Interviewer: The target is a bacterial DUF6974 domain-containing protein: MLINITIQTFISQNELELSVSRWDQVKHEHMPKLHNLGLERYTTSRIWNQKEKHQLAHIFEYKDQNSMEACLPIWGSIEKLWREKITNKTQSFRGVQIDCLDAADTDG

The starting antibody Fv, numbered sequentially along each chain (H: heavy, L: light, target residues unprefixed), is: VH: QVQLVESGPGRVKPSQTLSLTCTVSGDSINDEYAVWNWIRQPAGKELEWIGRITAEELTSYNPSLKSRVTISVDRSKNEFSLTLNSVTAADTAVYFCGRSEGGLLAAYWGQGTLVTVSS VL: AIQMTQSPSTLSASVGDRVTITCRASQDVKNVLAWYQQKPGKAPKLLIYDASKLLSGVPTRFSGSGSGTEFTLTISSLQPDDFASYYCQQIRYGLTFGRGTKVEIK

Predicted structure:
């Protein structure tokens, strides 16, 4: 499992919320292909504990390196569309998952 | 308009190193979403994927070739390169470079360059 | 390693014939399968992606179907320009091509 964490910083809360709303409108057009290429999970969260910043955290869980590489061109097409309308900066962190402890595992 | 052109020697002696370069125009090798591929085809045989490289220089190689293959980028020339060590006659093929594309697998291909391994 | 089994290896046909080529994957590749056409001395040309989606500019006589492990390329009425080799390719488990199907004039 490869994990990508991307922190997206916006100039205002309004632009952050526009980005969230816009993704909600189009995500069904993109997610099936990404899942079929091996994106296992995509989680987005609003970051609340960074005073005076407007940030989203994006957590991408890929089956393996091949899956992440196969998804890159699709994210490139999506990102190009975002840059036309919304000012933001991103920083990405990529790593290999070394452990995963799930609450459901302790019940079984 | 993305264009890819392969270049390198047409002939390599057995046991030597094959080196090819793919020159990219109409796109940047530094695009963080781009995936750059090498593919080959021996005469009358099937296509064989060799490997790929990203802007971060993350590489993936065909397991059958992995011990002999290196793919690298030259950002200043907007190029990426293939190195294949210890070649034999079985490495004689047309070599193509390619770019992966969004909902398309390998949509952009170079014209190919023939490399012959012989004494 | 995933294997892509393509059949037939060679197919003889006449202009106007309906041609069917099959591709079988040794593992589930979902719908992330492409079909390429290749003429001698040239790079492969993409025809179909996502198993069934026709690339813009490709004639509508070409169609693709299937998902998972079995896929079909169909040419509804073979034209002179369609005598070529055809390859399937998956990208879910690296990049693997089928061995190709050569479509020849009868």
């Amino acid at each position: 499992m490869l994990i990508n964490i991307t922190i997206q910083t916006f100039i205002s809360q309004n632009e952050l919320e526009l980005s969230v709303s816009r993704w909600d409108q189009v995500k069904h057009e993109h997610m099936p292909k990404l899942h079929n290429l091996g994106l296992e999970r995509y989680t987005t969260s609003r970051i609340w504990n960074q005073k005076e910043k407007h940030q989203l955290a994006h957590i991408f869980e890929y089956k393996d390196q091949n899956s992440m590489e196969a998804c890159l061109p699709i994210w490139g097409s999506i990102e190009k569309l975002w840059r036309e309308k919304i000012t933001n900066k991103t920083q990405s962190f990529r790593g290999v998952q070394i452990d995963c402890l799930d609450a459901a595992d302790t019940d079984g | 308009q993305v264009q890819l052109v392969e270049s390198g020697p047409g002939r390599v002696k057995p046991s030597q190193t094959l080196s090819l370069t793919c020159t990219v125009s109409g796109d940047s090798i530094n695009d963080e979403y781009a995936v750059w591929n090498w593919i080959r085809q021996p005469a009358g045989k099937e296509l064989e994927w060799i490997g790929r490289i990203t802007a971060e220089e993350l590489t993936s190689y065909n397991p059958s070739l992995k011990s002999r293959v290196t793919i690298s980028v030259d950002r200043s020339k907007n190029e990426f390169s293939l190195t294949l060590n210890s070649v034999t006659a079985a490495d004689t093929a047309v070599y193509f470079c390619g770019r992966s594309e969004g909902g398309l697998l390998a949509a952009y291909w170079g014209q190919g360059t023939l490399v012959t391994v012989s004494s | 390693a995933i294997q892509m089994t393509q059949s037939p290896s060679t197919l003889s046909a006449s202009v106007g014939d309906r041609v069917t080529i099959t591709c079988r994957a040794s593992q589930d590749v979902k719908n992330v399968l492409a079909w390429y056409q290749q003429k001698p001395g040239k790079a492969p040309k993409l025809l179909i992606y996502d198993a069934s989606k026709l690339l813009s500019g490709v004639p509508t006589r070409f169609s693709g179907s299937g998902s998972g492990t079995e896929f079909t390329l169909t040419i509804s009425s073979l034209q002179p320009d369609d005598f070529a080799s055809y390859y399937c390719q998956q990208i879910r488990y690296g990049l693997t091509f089928g061995r190709g199907t050569k479509v020849e004039i009868k």

Designer: Every structure and effect here comes from comparing computed predictions, not from measurement.

Interviewer: What do H:V35L and H:S100H do together?

Designer: They are predicted to be neutral, so the baseline stays. In CDR-H1, leucine keeps valine's contact with P73 but trades L72 for E69. In CDR-H3, histidine only grazes P73, where serine packed, and H:T54 loses L72.

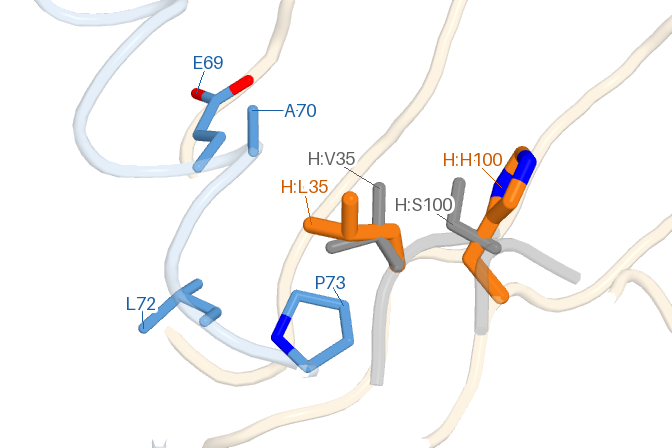
H:V35L and H:S100H near E69, A70, L72 and P73, with old side chains gray, new ones orange and target residues blue. Here and below, any dashes link polar atoms that lie close in one sampled model; the description keeps to bonds found in a majority of the models.

Interviewer: What about H:G102Y in CDR-H3?

Designer: Predicted binding is stronger, and this becomes the baseline. Glycine brushed P73, I74 and S77, while tyrosine brushes K33. Such light contacts don't explain the gain.

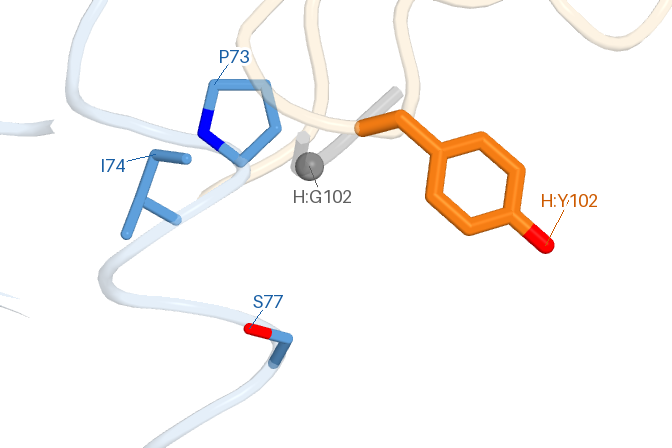
H:G102Y with P73, I74 and S77.

Interviewer: And H:S100I with H:L104W, in the same loop?

Designer: Predicted binding is about the same, and neither is kept. Serine was skimming P73 and leucine lay against E69 and A70. Neither replacement holds a steady contact, so the added bulk apparently goes unused.

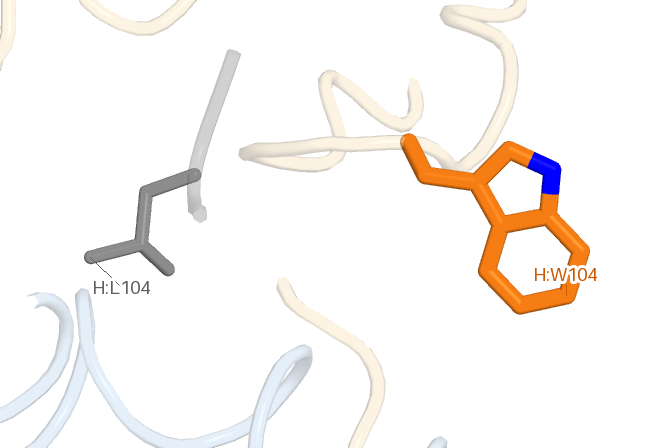
H:L104W, with the old binder overlaid on the new pose and no target residue near enough to draw.

Interviewer: How does H:T54I in CDR-H2 fare?

Designer: It is expected to enhance affinity and joins the baseline. Threonine rested against E69, whereas isoleucine meets L72. A nonpolar side chain probably suits that helical leucine better.

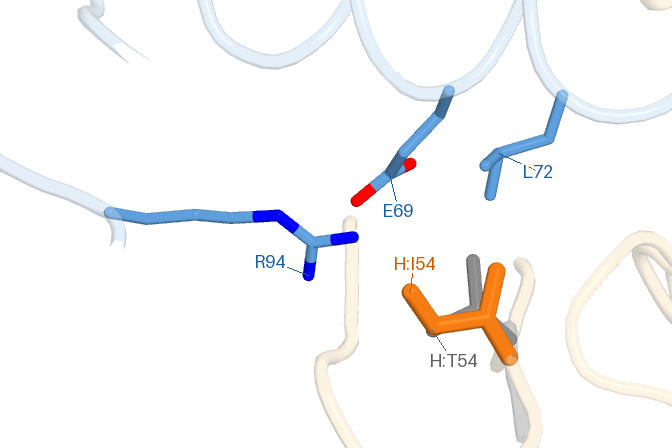
H:T54I with E69, L72 and R94.

Interviewer: What happens with H:R52E nearby?

Designer: Predicted binding is far weaker, so it is dropped. Arginine hydrogen-bonded to N66 and formed a salt bridge with E69. With glutamate, the complex cannot be placed reliably. Swapping attraction to E69 for repulsion is the likely cause.

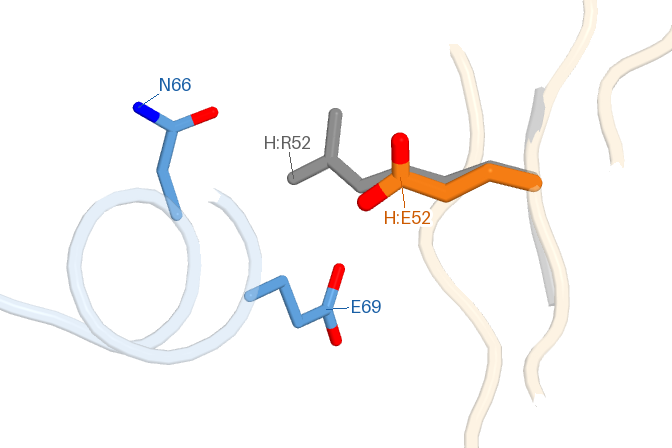
H:R52E overlaid on the earlier design's pose, with N66 and E69.

Interviewer: How about H:Y33W in CDR-H1 with H:G103F in CDR-H3?

Designer: The pair is predicted to be deleterious and is set aside. Tyrosine covered L72, W75, G76 and E79, and tryptophan misses E79. Glycine lay lightly against L37, A70, P73 and I74, while phenylalanine just reaches K33. H:L104 also loses E69. Either mutation could be responsible.

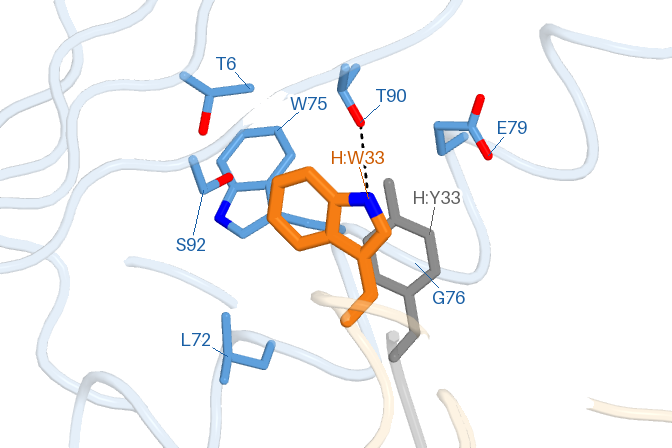
H:Y33W with T6, L72, W75, G76, E79, T90 and S92.

Interviewer: What does L:Y93K do in CDR-L3?

Designer: It is expected to reduce affinity, so tyrosine stays. The ring grazed K63 and N66. Lysine brings a positive charge close to K63, and the two probably repel.

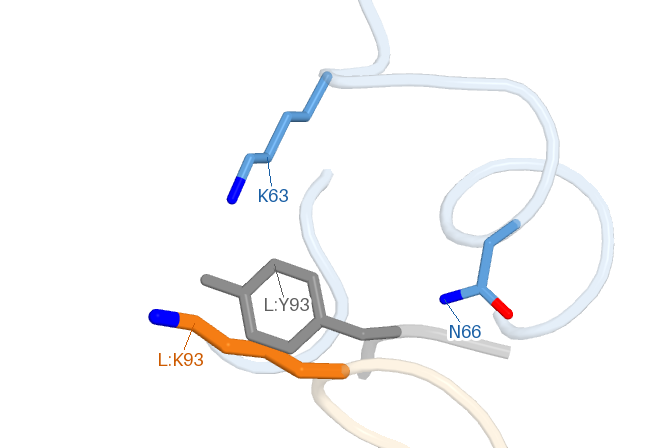
L:Y93K with K63 and N66.

Interviewer: And H:L58Y in CDR-H2?

Designer: Predicted binding is weaker, and the baseline stands. Leucine sat against Q65, but tyrosine makes only glancing contact with Q65 and E69. The flat ring may fit this spot less snugly.

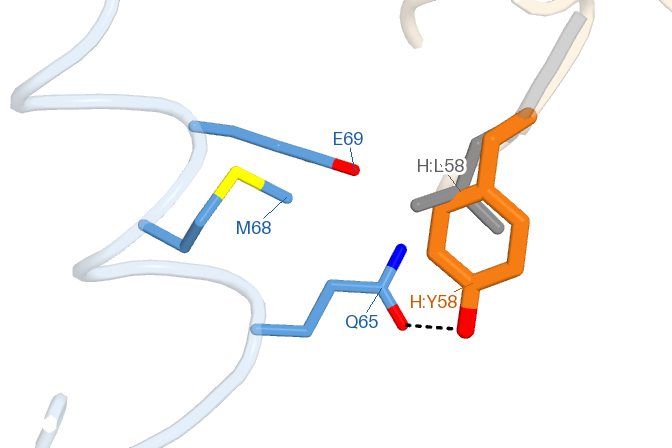
H:L58Y with Q65, M68 and E69.

Interviewer: What if H:Y33R is combined with H:L58F?

Designer: That is expected to reduce affinity sharply, and both are discarded. Arginine keeps tyrosine's partners and adds a salt bridge to E79. Phenylalanine leaves Q65 for R94, and L:G94 loses its backbone hydrogen bond to N66. The blame can't be divided, but a new salt bridge clearly guarantees nothing.

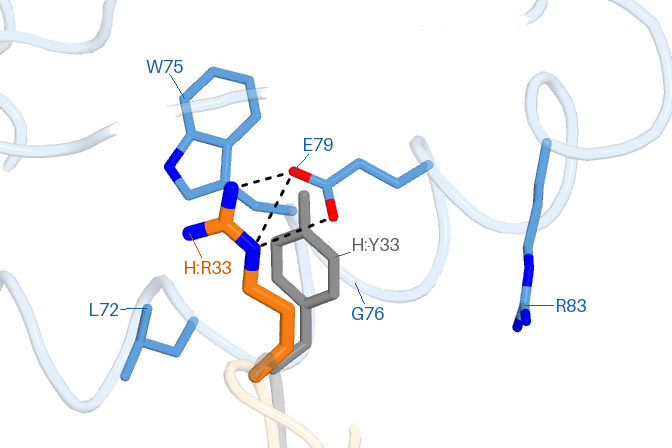
H:Y33R with L72, W75, G76, E79 and R83.

Interviewer: What comes of H:E32R with H:L105T?

Designer: Together they are predicted to be beneficial, and both enter the baseline. In CDR-H1, glutamate's salt bridge with R83 gives way to a hydrogen bond from arginine to T90, on a target strand. H:105, in CDR-H3, has no lasting target contact before or after. The new bond may help, but neither mutation can be credited alone.

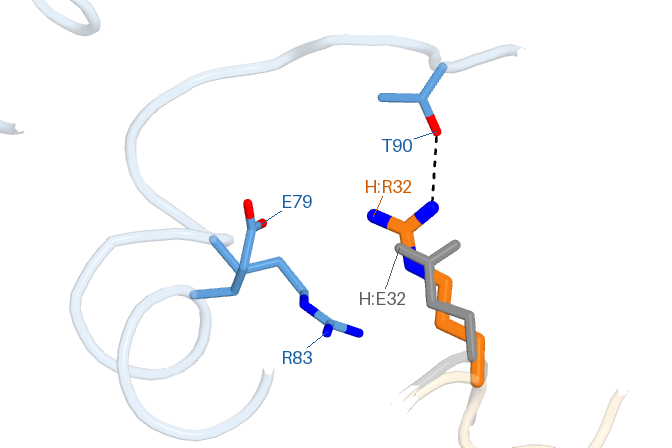
H:E32R with E79, R83 and T90.

Interviewer: And H:G103Y by itself?

Designer: Predicted binding is weaker, so glycine remains. Tyrosine skims E29, H30 and K33 instead of glycine's patch around L37 and P73. H:R32 gains a salt bridge to E79, but H:R52 and H:L104 stop packing against E69, and L:I91 loses a backbone hydrogen bond to N66. A large side chain here seems to disturb how the loops sit.

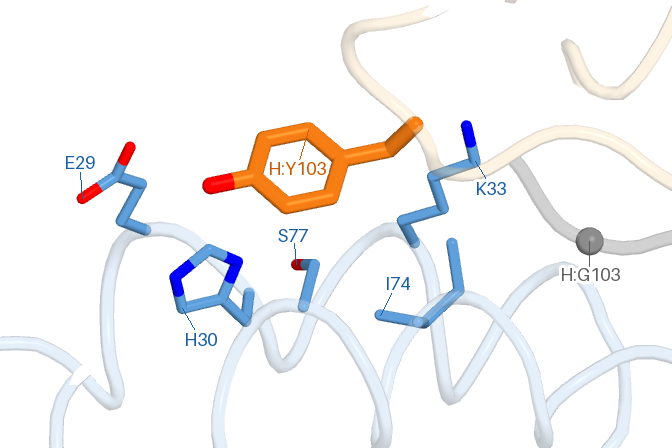
H:G103Y, with the old binder overlaid on the new pose, near E29, H30, K33, I74 and S77.

Interviewer: What about L:R92D in CDR-L3?

Designer: It is predicted to be deleterious and isn't adopted. Arginine hydrogen-bonded to the backbone of N36, lay against K63, and bonded to K63 and N66 through its own backbone. The shorter aspartate keeps only the N66 bond. L:V32 also loses N36 and L:I91 loses L37, suggesting a looser light-chain fit.

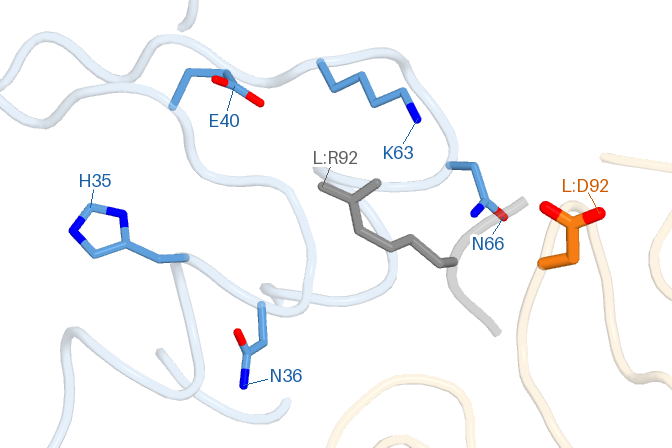
L:R92D with H35, N36, E40, K63 and N66.

Interviewer: And L:R92D together with L:V32L in CDR-L1?

Designer: This pair is expected to enhance affinity and becomes the baseline. Aspartate again keeps only the N66 bond, and leucine touches L37 where valine touched both N36 and L37. L:K30 now bonds to the N36 backbone, and L:Y93 packs against and hydrogen-bonds to D64, though some CDR-H2 contacts with Q65 and E69 go. Comparison with the previous round points to L:V32L, at least alongside aspartate, perhaps because it reseats the light chain.

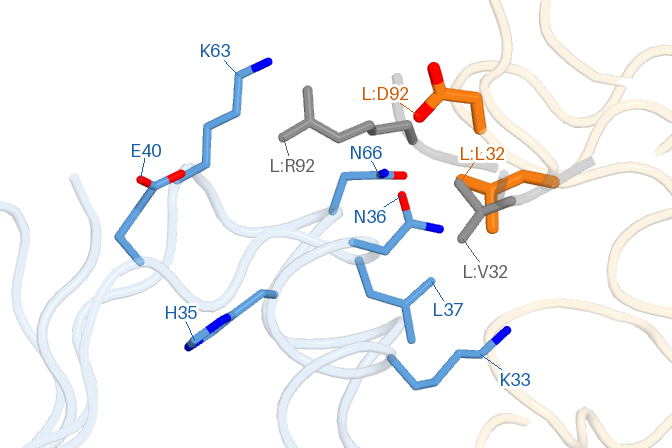
L:V32L and L:R92D with K33, H35, N36, L37, E40, K63 and N66.

Interviewer: What do H:G103L and H:L104D do to CDR-H3?

Designer: Predicted binding is much weaker, so both are rejected. Leucine at H:103 presses against K33 and I74, where glycine touched lightly. Aspartate gives up the packing of H:L104 against E69 and A70. H:Y102 loses a backbone hydrogen bond to K33, and L:Y93 loses D64. Crowding at H:103 and an acid near E69 could both contribute.

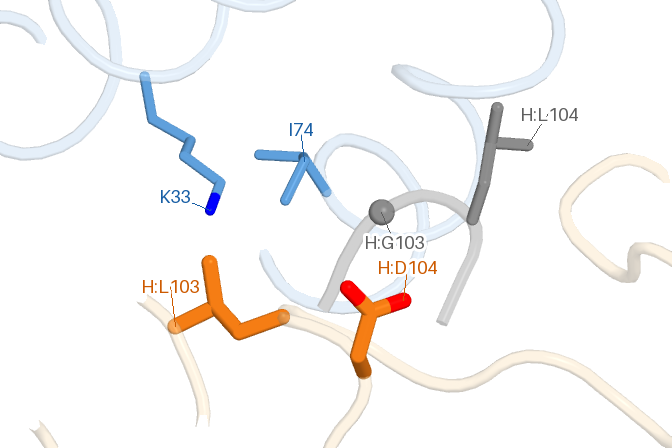
H:G103L and H:L104D, with the old binder overlaid on the new pose, near K33 and I74.

Interviewer: How do H:I54V and L:D50Y fare?

Designer: They are expected to reduce affinity, leaving the baseline unchanged. Valine preserves isoleucine's current contacts with E69 and L72. In CDR-L2, tyrosine gives up aspartate's salt bridge with K33 and merely brushes L37 and I74. H:Y102 loses its K33 bond too. Losing hold of K33 is the likelier cause, though the mutations aren't separated.

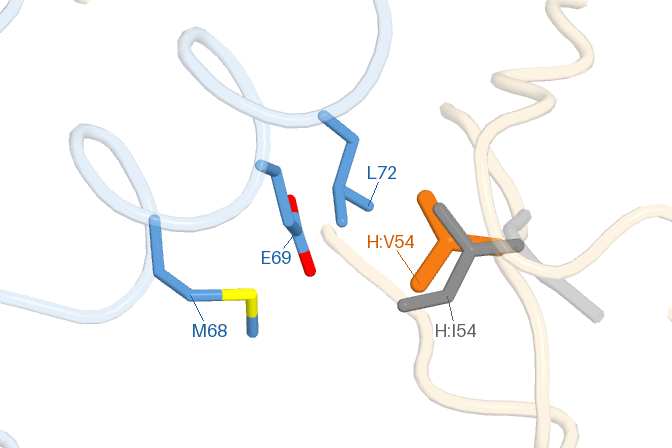
H:I54V with M68, E69 and L72.

Interviewer: And H:Y33F?

Designer: It is predicted to be neutral, so tyrosine is retained. Phenylalanine covers the same L72, W75, G76 and E79, suggesting the ring matters more than the hydroxyl. H:R32 gains a salt bridge to E79 and H:R99 no longer sits near the like-charged K80, without net benefit.

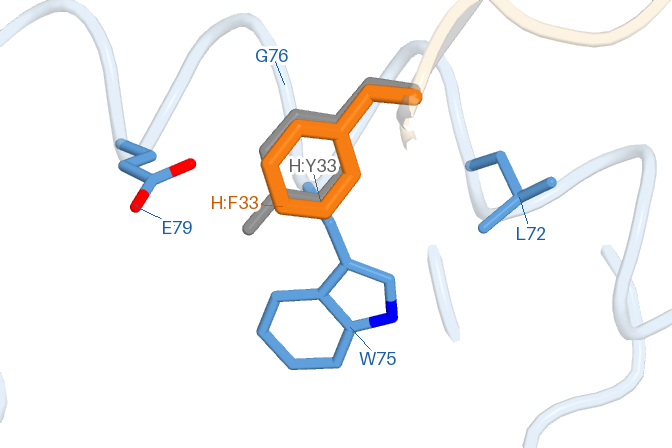
H:Y33F with L72, W75, G76 and E79.

Interviewer: Which design comes out best overall?

Designer: The one carrying H:E32R, H:T54I, H:G102Y, H:L105T, L:V32L and L:R92D. Its predicted binding is far stronger than the starting design's, and its interface is modelled with confidence.

Its sequence is: VH: QVQLVESGPGRVKPSQTLSLTCTVSGDSINDRYAVWNWIRQPAGKELEWIGRIIAEELTSYNPSLKSRVTISVDRSKNEFSLTLNSVTAADTAVYFCGRSEYGLTAAYWGQGTLVTVSS VL: AIQMTQSPSTLSASVGDRVTITCRASQDVKNLLAWYQQKPGKAPKLLIYDASKLLSGVPTRFSGSGSGTEFTLTISSLQPDDFASYYCQQIDYGLTFGRGTKVEIK

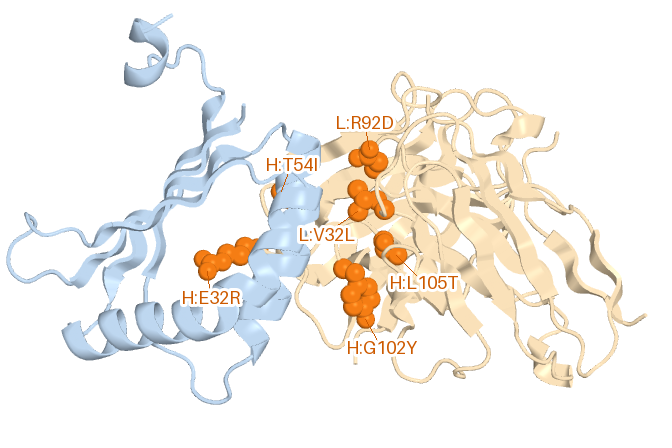
The whole final complex, with the target pale blue, the binder pale orange and side chains that differ from the start as orange spheres.

Interviewer: So what does this target want from a binder?

Designer: Along the helix from Q65 to K80, the predictions favor arginine at H:52 for N66 and E69, a nonpolar residue such as isoleucine at H:54 for L72, and tyrosine or phenylalanine at H:33 across L72, W75, G76 and E79. They also favor leucine at H:58 and, in CDR-H3, tyrosine at H:102 beside glycine at H:103.

On the other helix, they favor leucine at L:32 against L37 and probably aspartate at L:50 for K33, while tyrosine at L:93 suits the loop around D64. Arginine at H:32 reaches T90, but its support comes only alongside H:L105T.

They argue against like charges facing E69 or K63, bulk at H:103, aromatic rings at H:58, and aspartate at L:92 without leucine at L:32.